# Design review: an antibody Fv against a bacterial F420-dependent oxidoreductase

Target, a TIGR03618 family F420-dependent PPOX class oxidoreductase: MTDPVDTKAKLEAFLAEPRLGTLITRRRDGTPVGVPVWFEWTGTSVEMFASRTSAKVRRVRKNPAASLVVANHIGEYEAWVSFEGAVTVSDQGGIELANRLASRYWDLSDPRNRKELDSWERNPEAFCLLKLTPHRIRTG

Starting Fv: VH: QITLKESGPTLVKPTQTLTLTCTVSGFSLTDYEVNWIRQPPGKALEWLGVIYENDSKFYNAAFMSRLTITKDNSKNQVVLTMNNMDPVDTATYYCARIDDDLPTYPFAYWGQGTLVTVSS VL: DIQMTQSPSSLSASVGDRVTITCKASQDISSNLAWYQQKPGKAPKLLIYDASSRATGVPDRFSGSGYGTDFTFTISSLQPEDIATYFCQQSASMPLTFGQGTKLEIK

Predicted starting complex, target first:
Amino acid sequence: MTDPVDTKAKLEAFLAEPRLGTLITRRRDGTPVGVPVWFEWTGTSVEMFASRTSAKVRRVRKNPAASLVVANHIGEYEAWVSFEGAVTVSDQGGIELANRLASRYWDLSDPRNRKELDSWERNPEAFCLLKLTPHRIRTG
Amino acid sequence: QITLKESGPTLVKPTQTLTLTCTVSGFSLTDYEVNWIRQPPGKALEWLGVIYENDSKFYNAAFMSRLTITKDNSKNQVVLTMNNMDPVDTATYYCARIDDDLPTYPFAYWGQGTLVTVSS
Amino acid sequence: DIQMTQSPSSLSASVGDRVTITCKASQDISSNLAWYQQKPGKAPKLLIYDASSRATGVPDRFSGSGYGTDFTFTISSLQPEDIATYFCQQSASMPLTFGQGTKLEIK
Repeated sequence: MTDPVDTKAKLEAFLAEPRLGTLITRRRDGTPVGVPVWFEWTGTSVEMFASRTSAKVRRVRKNPAASLVVANHIGEYEAWVSFEGAVTVSDQGGIELANRLASRYWDLSDPRNRKELDSWERNPEAFCLLKLTPHRIRTG
Repeated sequence: QITLKESGPTLVKPTQTLTLTCTVSGFSLTDYEVNWIRQPPGKALEWLGVIYENDSKFYNAAFMSRLTITKDNSKNQVVLTMNNMDPVDTATYYCARIDDDLPTYPFAYWGQGTLVTVSS
Repeated sequence: DIQMTQSPSSLSASVGDRVTITCKASQDISSNLAWYQQKPGKAPKLLIYDASSRATGVPDRFSGSGYGTDFTFTISSLQPEDIATYFCQQSASMPLTFGQGTKLEIK
């Protein structure tokens, strides 16, 4: 069954502020694993970054099927979105996205956050870009 | 049983190209990445690079100008090629695999290693 | 690259002694640290992963602790078969890097 057409404006309004996404991937045995991630909605895809050595990168390299769920904060009117699709892993773009998302999700005037971002920038090749291309977007 | 075994020449002359083969058993190269790691005599291990399930590669920048890692999934073989060998490249060369069920990136499976000596 | 510095570089102890080896990372690696045992002429053997978790089949006398930059590996009661070189490995960033090792000998 296909959901009604969602408006681009409603999705963009919901995602206007930074929200944690829950990225759902699968182990080789099919077990679903959910982990919180920072993300950016580009209008056509969901972009995330991760360390090349992380388990989530290993899982999507083996099985690219994934979803990302984003829900309202406690105390907001109930709203959510689910992006269902496939994740690709790119060797380039990860550190650039990490910088954009650190600016969005952290207070960079806090020296602890600034120091952490600086450490990432010292090893930029440690990061890869994960791009979820949805074949279905669901909302509630 | 998971095994990895390195094979190839044990003596190489300076400037020559080294080719080593890692033959794997007990797992498929379509399911797991394989890493190459070397250990110069009496020194720390040096990570060289990795080849992933989908043939993408990531190399240690210190070696990437002369290093190529390839594989043949049907033969269960991963091949290390290193150009322009020098006596400082004398080392025991290992192929290794992580335990994918464990967090972080721990090398649970190692080949026995092959000593490659670079001398005239 | 993330440098891993071990101390001491060598250590001599008696059977039954508590042995402690440290590893310091040049930047925060969270818990992305493993410890290996390597006997002469042999491939490394994984002992500890994720800073503190024992690999399957590793005796209880081996343990690890630490987070961030400072890590400790401990043998609670040294046994004769524990003669080896021990070293750490970080996995927070590629290239993966290893400590230079600590050679452990029995008095």

The site was rich in positive charge. Target Arg58, Arg61 and Lys62, all helical, and the loop residue Arg28 faced the heavy chain, while the light chain met target loops at Ser51 to Thr53 and Asn123. Numbering is sequential along each chain.

All structures and binding changes were computed, and none was confirmed by measurement. Each mutant was compared with the template, the best design up to that point.

## 1. Heavy-chain Y32V + Y52N + L102T

Heavy-chain Tyr32 in CDR-H1 lay against target Arg28 and hydrogen-bonded to it, Tyr52 in CDR-H2 rested on target Arg61, and the Leu102 backbone in CDR-H3 hydrogen-bonded to target Arg58. With these substitutions, the Fv was predicted to bind far less avidly. No reliable pose emerged. Losing aromatic rings that covered arginines may have mattered, but no substitution was tested alone.

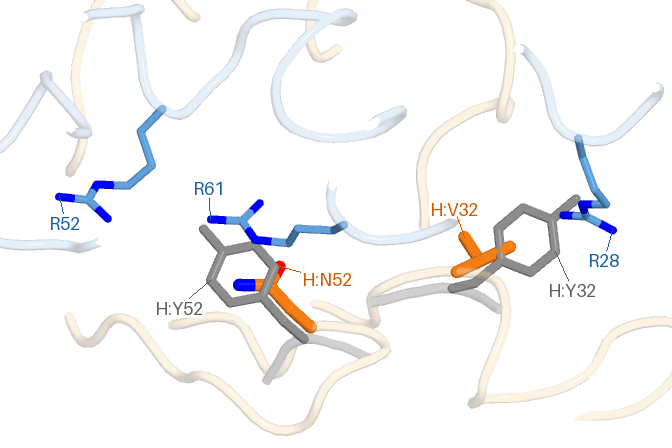
Heavy-chain Y52N and Y32V, old side chains gray and new ones orange, with target Arg28, Arg52 and Arg61 in blue. In every panel, a dashed line is a polar contact in that particular model; only those that persist from model to model count as bonds in the text.

## 2. Heavy-chain Y105E

Heavy-chain Tyr105 in CDR-H3 leaned on target Thr53. Should Y105E be adopted, the prediction ran, the target would be held far more weakly. The complex could not be placed with confidence. Although the site was basic, this position probably needed a ring's packing surface more than a negative charge.

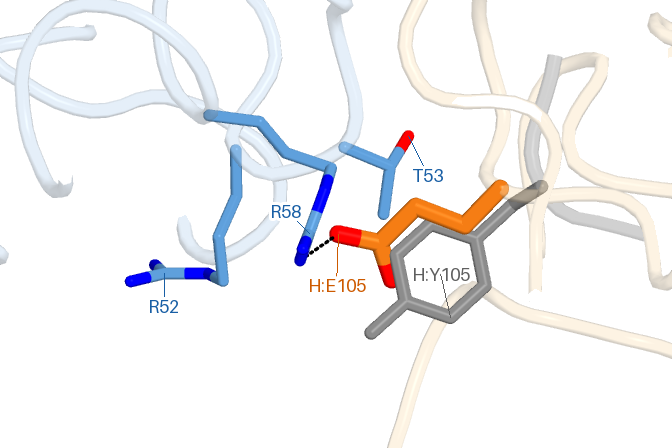
Heavy-chain Y105E with target Arg52, Thr53 and Arg58.

## 3. Heavy-chain D100Y

Heavy-chain Asp100 in CDR-H3 formed salt bridges with target Arg28, Arg58 and Lys62. Predicted binding after D100Y was greatly reduced. The binding mode became uncertain, plausibly because a bulky, neutral ring could not balance the clustered positive charges.

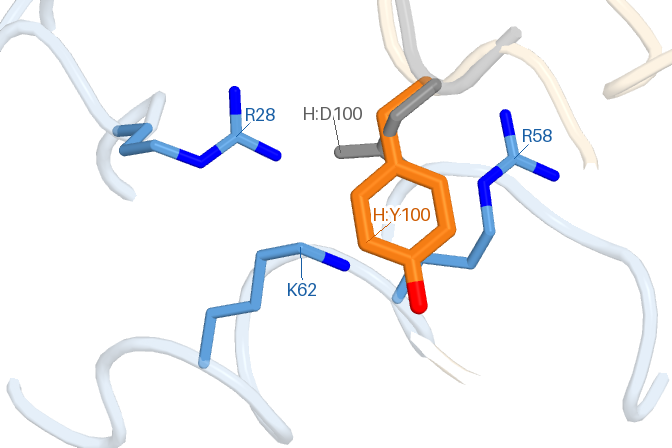
Heavy-chain D100Y laid onto the template's pose, with target Arg28, Arg58 and Lys62.

## 4. Heavy-chain P106A

Heavy-chain Pro106 in CDR-H3 had no lasting contact with the target. Once P106A was introduced, the modelled interaction strengthened, and this mutant became the template. Alanine made no steady contact either. Elsewhere, the heavy-chain Asp31 backbone gained a hydrogen bond to target Arg28, while heavy-chain Ser56 lost its bond to target Arg61. That exchange did not explain the gain; removing proline's constraint may have let the loop settle better.

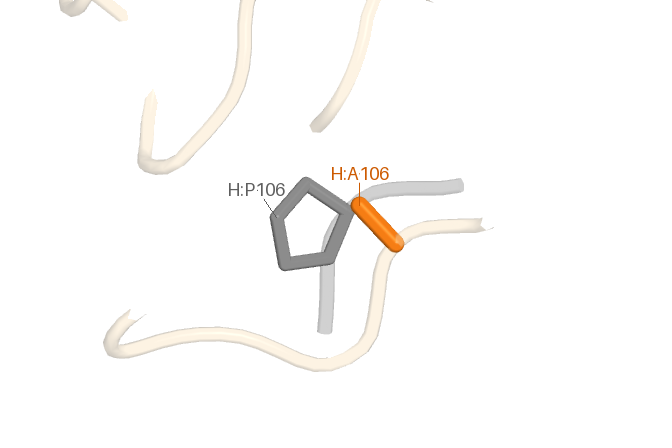
Close-up of heavy-chain P106A.

## 5. Light-chain A92R

Light-chain Ala92 in CDR-L3 hydrogen-bonded through its backbone to target Ser51. With A92R, the Fv was expected to bind much as before, and the template stood. Arginine kept the backbone bond and added a salt bridge to target Glu116. The cost of desolvating and ordering a long side chain may have cancelled the benefit.

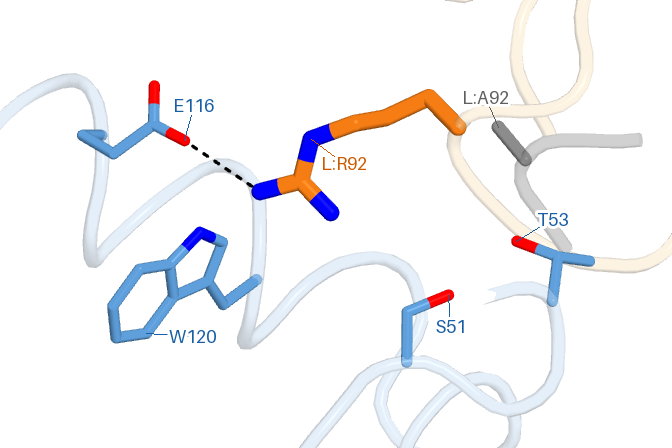
Light-chain A92R with target Ser51, Thr53, Glu116 and Trp120.

## 6. Heavy-chain D100I

In this template, heavy-chain Asp100 paired with target Arg28 and Lys62. Were D100I adopted, the target was predicted to be held far more weakly. No dependable pose was found. Since isoleucine and tyrosine fared alike despite their different shapes, the missing carboxylate was the likeliest cause.

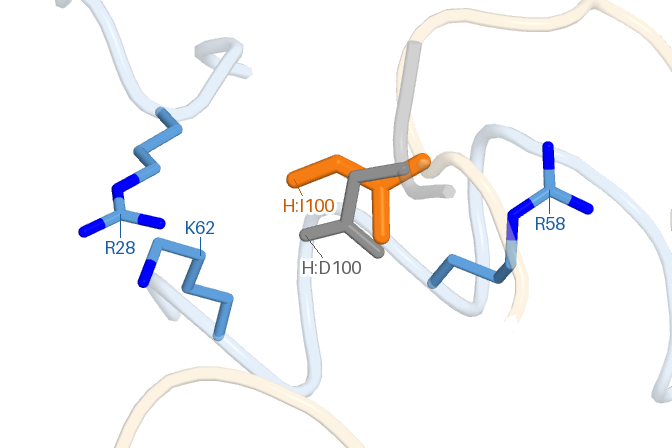
Heavy-chain D100I with target Arg28, Arg58 and Lys62.

## 7. Heavy-chain N54D

Heavy-chain Asn54 in CDR-H2 made no consistent target contact. Computed binding after N54D was essentially unchanged, so asparagine stayed. The aspartate only grazed target Arg61. Contacts appeared elsewhere, including the hydrogen bond from heavy-chain Ser56 to that arginine, without net benefit. The added charge was probably too peripheral to count.

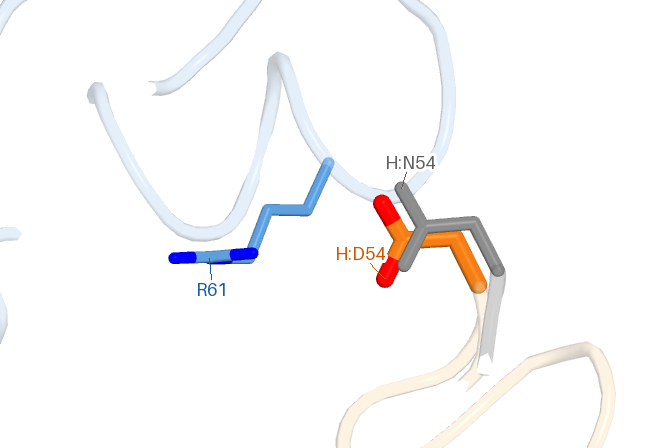
Heavy-chain N54D with target Arg61.

## 8. Heavy-chain F58D

Heavy-chain Phe58 in CDR-H2 lay against target Arg52. Once F58D was introduced, the predicted interaction weakened. Aspartate formed a salt bridge with that arginine but also came close to target Asp91. Repulsion between the acids, together with the lost aromatic packing, probably outweighed the new ion pair.

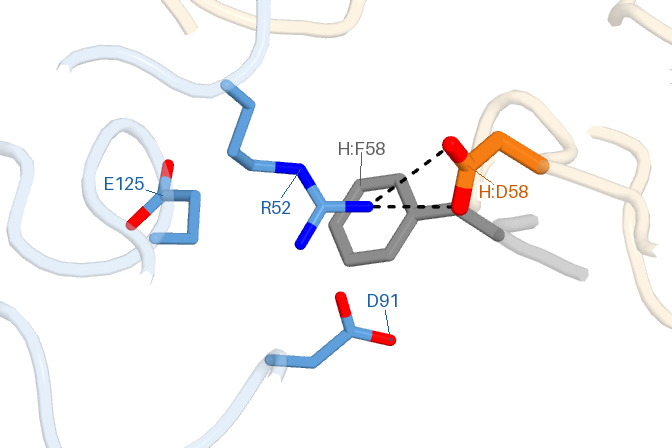
Heavy-chain F58D with target Arg52, Asp91 and Glu125.

## 9. Heavy-chain E33D

Heavy-chain Glu33 in CDR-H1 formed a salt bridge with target Lys62 in this template. With E33D, the Fv was predicted to bind far less avidly. The shorter acid lost steady contact with the target. Heavy-chain Tyr52 and Glu53 also let go of target Arg61 and Lys62, respectively, although heavy-chain Asp100 regained its bridge to target Arg58. The damage may have come from unsettling CDR-H2 as much as from the bridge lost at position 33.

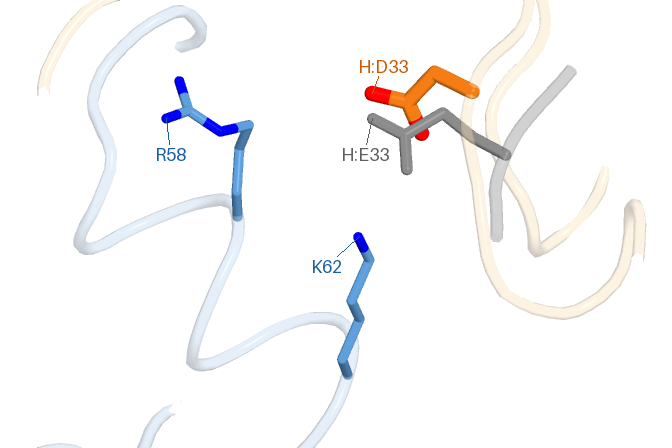
Heavy-chain E33D with target Arg58 and Lys62.

## 10. Light-chain S93T

Light-chain Ser93 in CDR-L3 hydrogen-bonded to target Asn123. Should S93T be adopted, the modelling suggested, the target would be held about equally tightly, and the template was kept. Threonine gave up the hydrogen bond and brushed target Thr53, Asn123 and Ala126, which implied that the bond had contributed little.

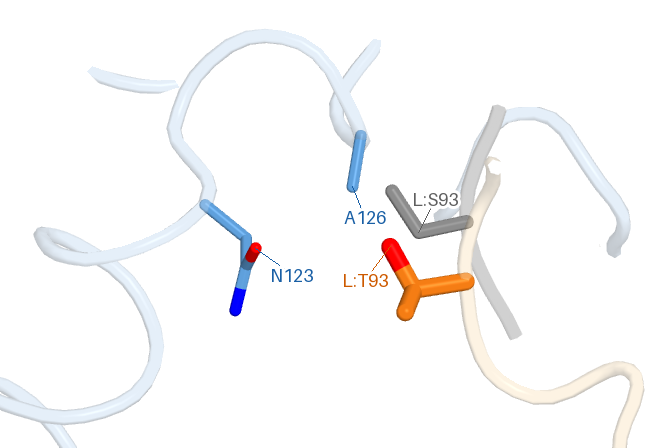
Light-chain S93T with target Asn123 and Ala126.

## 11. Light-chain A92N

Light-chain Ala92 still offered a backbone hydrogen bond to target Ser51. Predicted binding after A92N was about the same, and alanine remained. The bond survived with asparagine, as it had with arginine, so this position appeared to work mainly through its backbone.

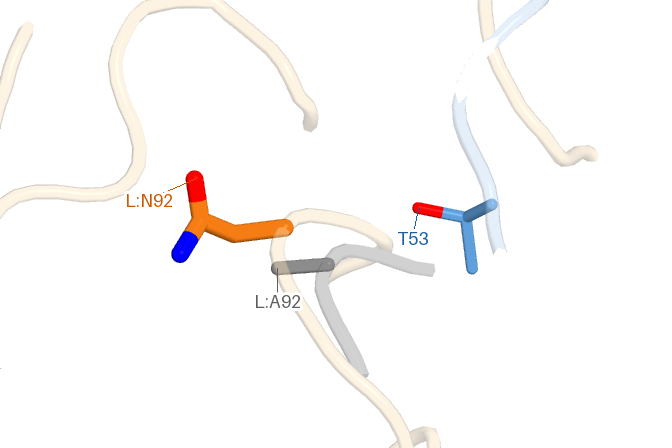
Light-chain A92N with target Thr53.

## 12. Heavy-chain T104P

Heavy-chain Thr104 in CDR-H3 made only glancing contact with target Arg58 in this template. Once T104P was introduced, the computed interaction weakened sharply. The Fv had no well-defined pose. So slight a contact could hardly explain the loss; more likely, proline's restricted backbone and missing amide hydrogen distorted the loop carrying heavy-chain Asp100 and Tyr105.

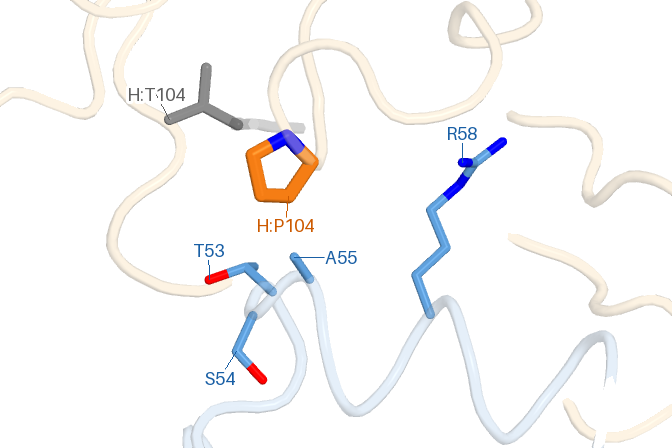
Heavy-chain T104P with target Thr53, Ser54, Ala55 and Arg58.

## 13. Heavy-chain E33S + light-chain N32D + S91G

Heavy-chain Glu33 paired with target Lys62, light-chain Asn32 in CDR-L1 had no stable target contact, and the light-chain Ser91 backbone in CDR-L3 hydrogen-bonded to target Thr53. With these substitutions, the Fv was expected to bind more avidly, and all three entered the template.

Neither heavy-chain Ser33 nor light-chain Asp32 engaged the target steadily. Light-chain Gly91 kept the bond to target Thr53, and the neighbouring Ala92 backbone now bonded to that threonine too. Glycine may have eased the fit of CDR-L3, but no single substitution could be credited. The salt bridge from heavy-chain Glu33 appeared dispensable, at least in this combination.

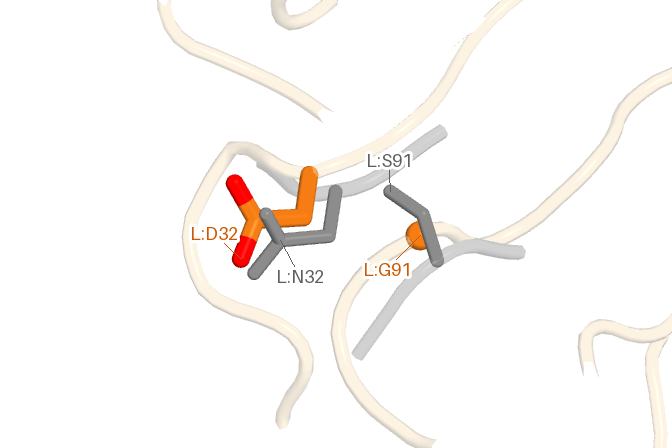
Close-up of light-chain S91G and N32D.

## 14. Heavy-chain I98V

Heavy-chain Ile98 in CDR-H3 pressed against target Arg58. Were I98V adopted, the target was predicted to be held about as tightly, so isoleucine stayed. Valine, one carbon smaller, scarcely reached the arginine, suggesting that this packing was a minor contribution.

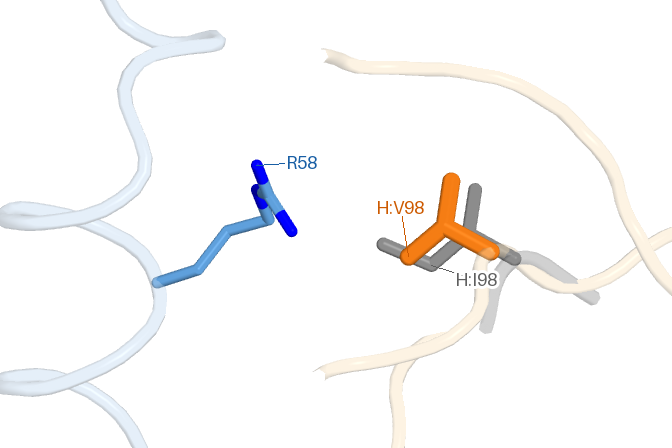
Heavy-chain I98V with target Arg58.

## 15. Light-chain S93Y

Light-chain Ser93 still hydrogen-bonded to target Asn123. Predicted binding after S93Y improved, and the mutant became the template. Tyrosine traded that bond for packing against target Ser51, Ala126 and Phe127, while heavy-chain Phe58 regained contact with target Glu125. The ring probably covered a partly nonpolar patch that serine and threonine were too small to fill.

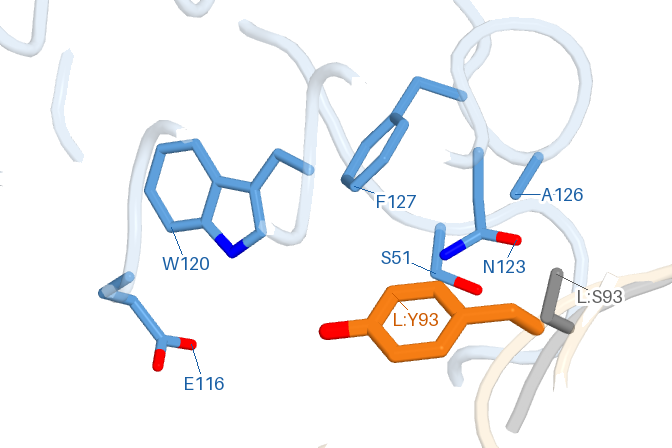
Light-chain S93Y with target Ser51, Asn123, Ala126 and Phe127.

## 16. Heavy-chain I98V + T104P + light-chain Y93L

Heavy-chain Ile98 rested on target Arg58, which heavy-chain Thr104 only skimmed, and light-chain Tyr93 covered target Ser51, Ala126 and Phe127. Once these substitutions were introduced, the modelled interaction weakened greatly. No trustworthy pose remained. T104P was the likeliest cause, since it had been very damaging alone whereas I98V had been neutral. The effect of Y93L could not be separated.

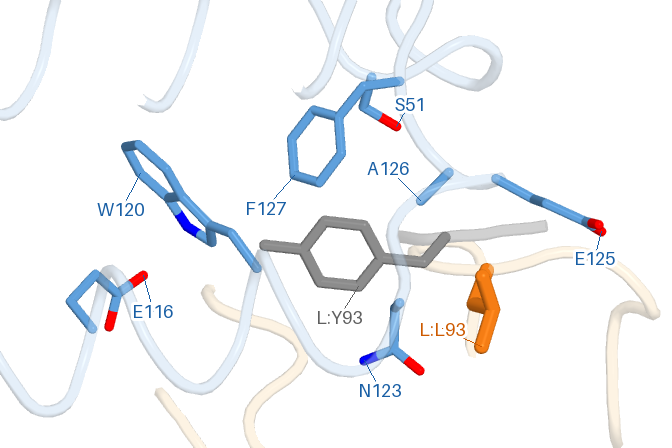
Light-chain Y93L with target Ser51, Asn123, Ala126 and Phe127.

## The best design

Mutant 15 was the best overall and was predicted to bind far better than the starting Fv. It carried heavy-chain E33S + P106A and light-chain N32D + S91G + S93Y.

Final Fv: VH: QITLKESGPTLVKPTQTLTLTCTVSGFSLTDYSVNWIRQPPGKALEWLGVIYENDSKFYNAAFMSRLTITKDNSKNQVVLTMNNMDPVDTATYYCARIDDDLPTYAFAYWGQGTLVTVSS VL: DIQMTQSPSSLSASVGDRVTITCKASQDISSDLAWYQQKPGKAPKLLIYDASSRATGVPDRFSGSGYGTDFTFTISSLQPEDIATYFCQQGAYMPLTFGQGTKLEIK

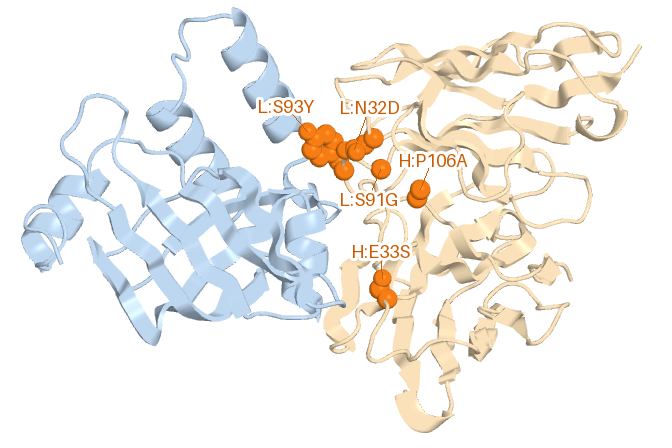
The final complex, target pale blue and Fv pale orange, with side chains that differ from the start as orange spheres.

## What this target wants from a binder

The predictions favored aspartate at heavy-chain 100, amid target Arg28, Arg58 and Lys62, with aromatic side chains at other key contacts: heavy-chain Tyr105 on target Thr53 and Arg58, heavy-chain Phe58 on target Arg52, and light-chain Tyr93 on target Ser51, Ala126 and Phe127. Heavy-chain Tyr32, Tyr52 and Glu53 also engaged the basic residues, though none was tested alone.

Loop shape seemed to matter as well. Alanine was preferred to proline at heavy-chain 106, and light-chain 91 and 92 met the target through their backbones, with 92 tolerating varied side chains. Heavy-chain Ser33 and light-chain Asp32 and Gly91 were supported only as a set.

On the heavy chain, the predictions argued against proline at 104, bulky neutral residues at 100, aspartate at 33, and acids in place of the rings at 58 and 105. Even on this basic site, they did not favor trading aromatic packing for negative charge.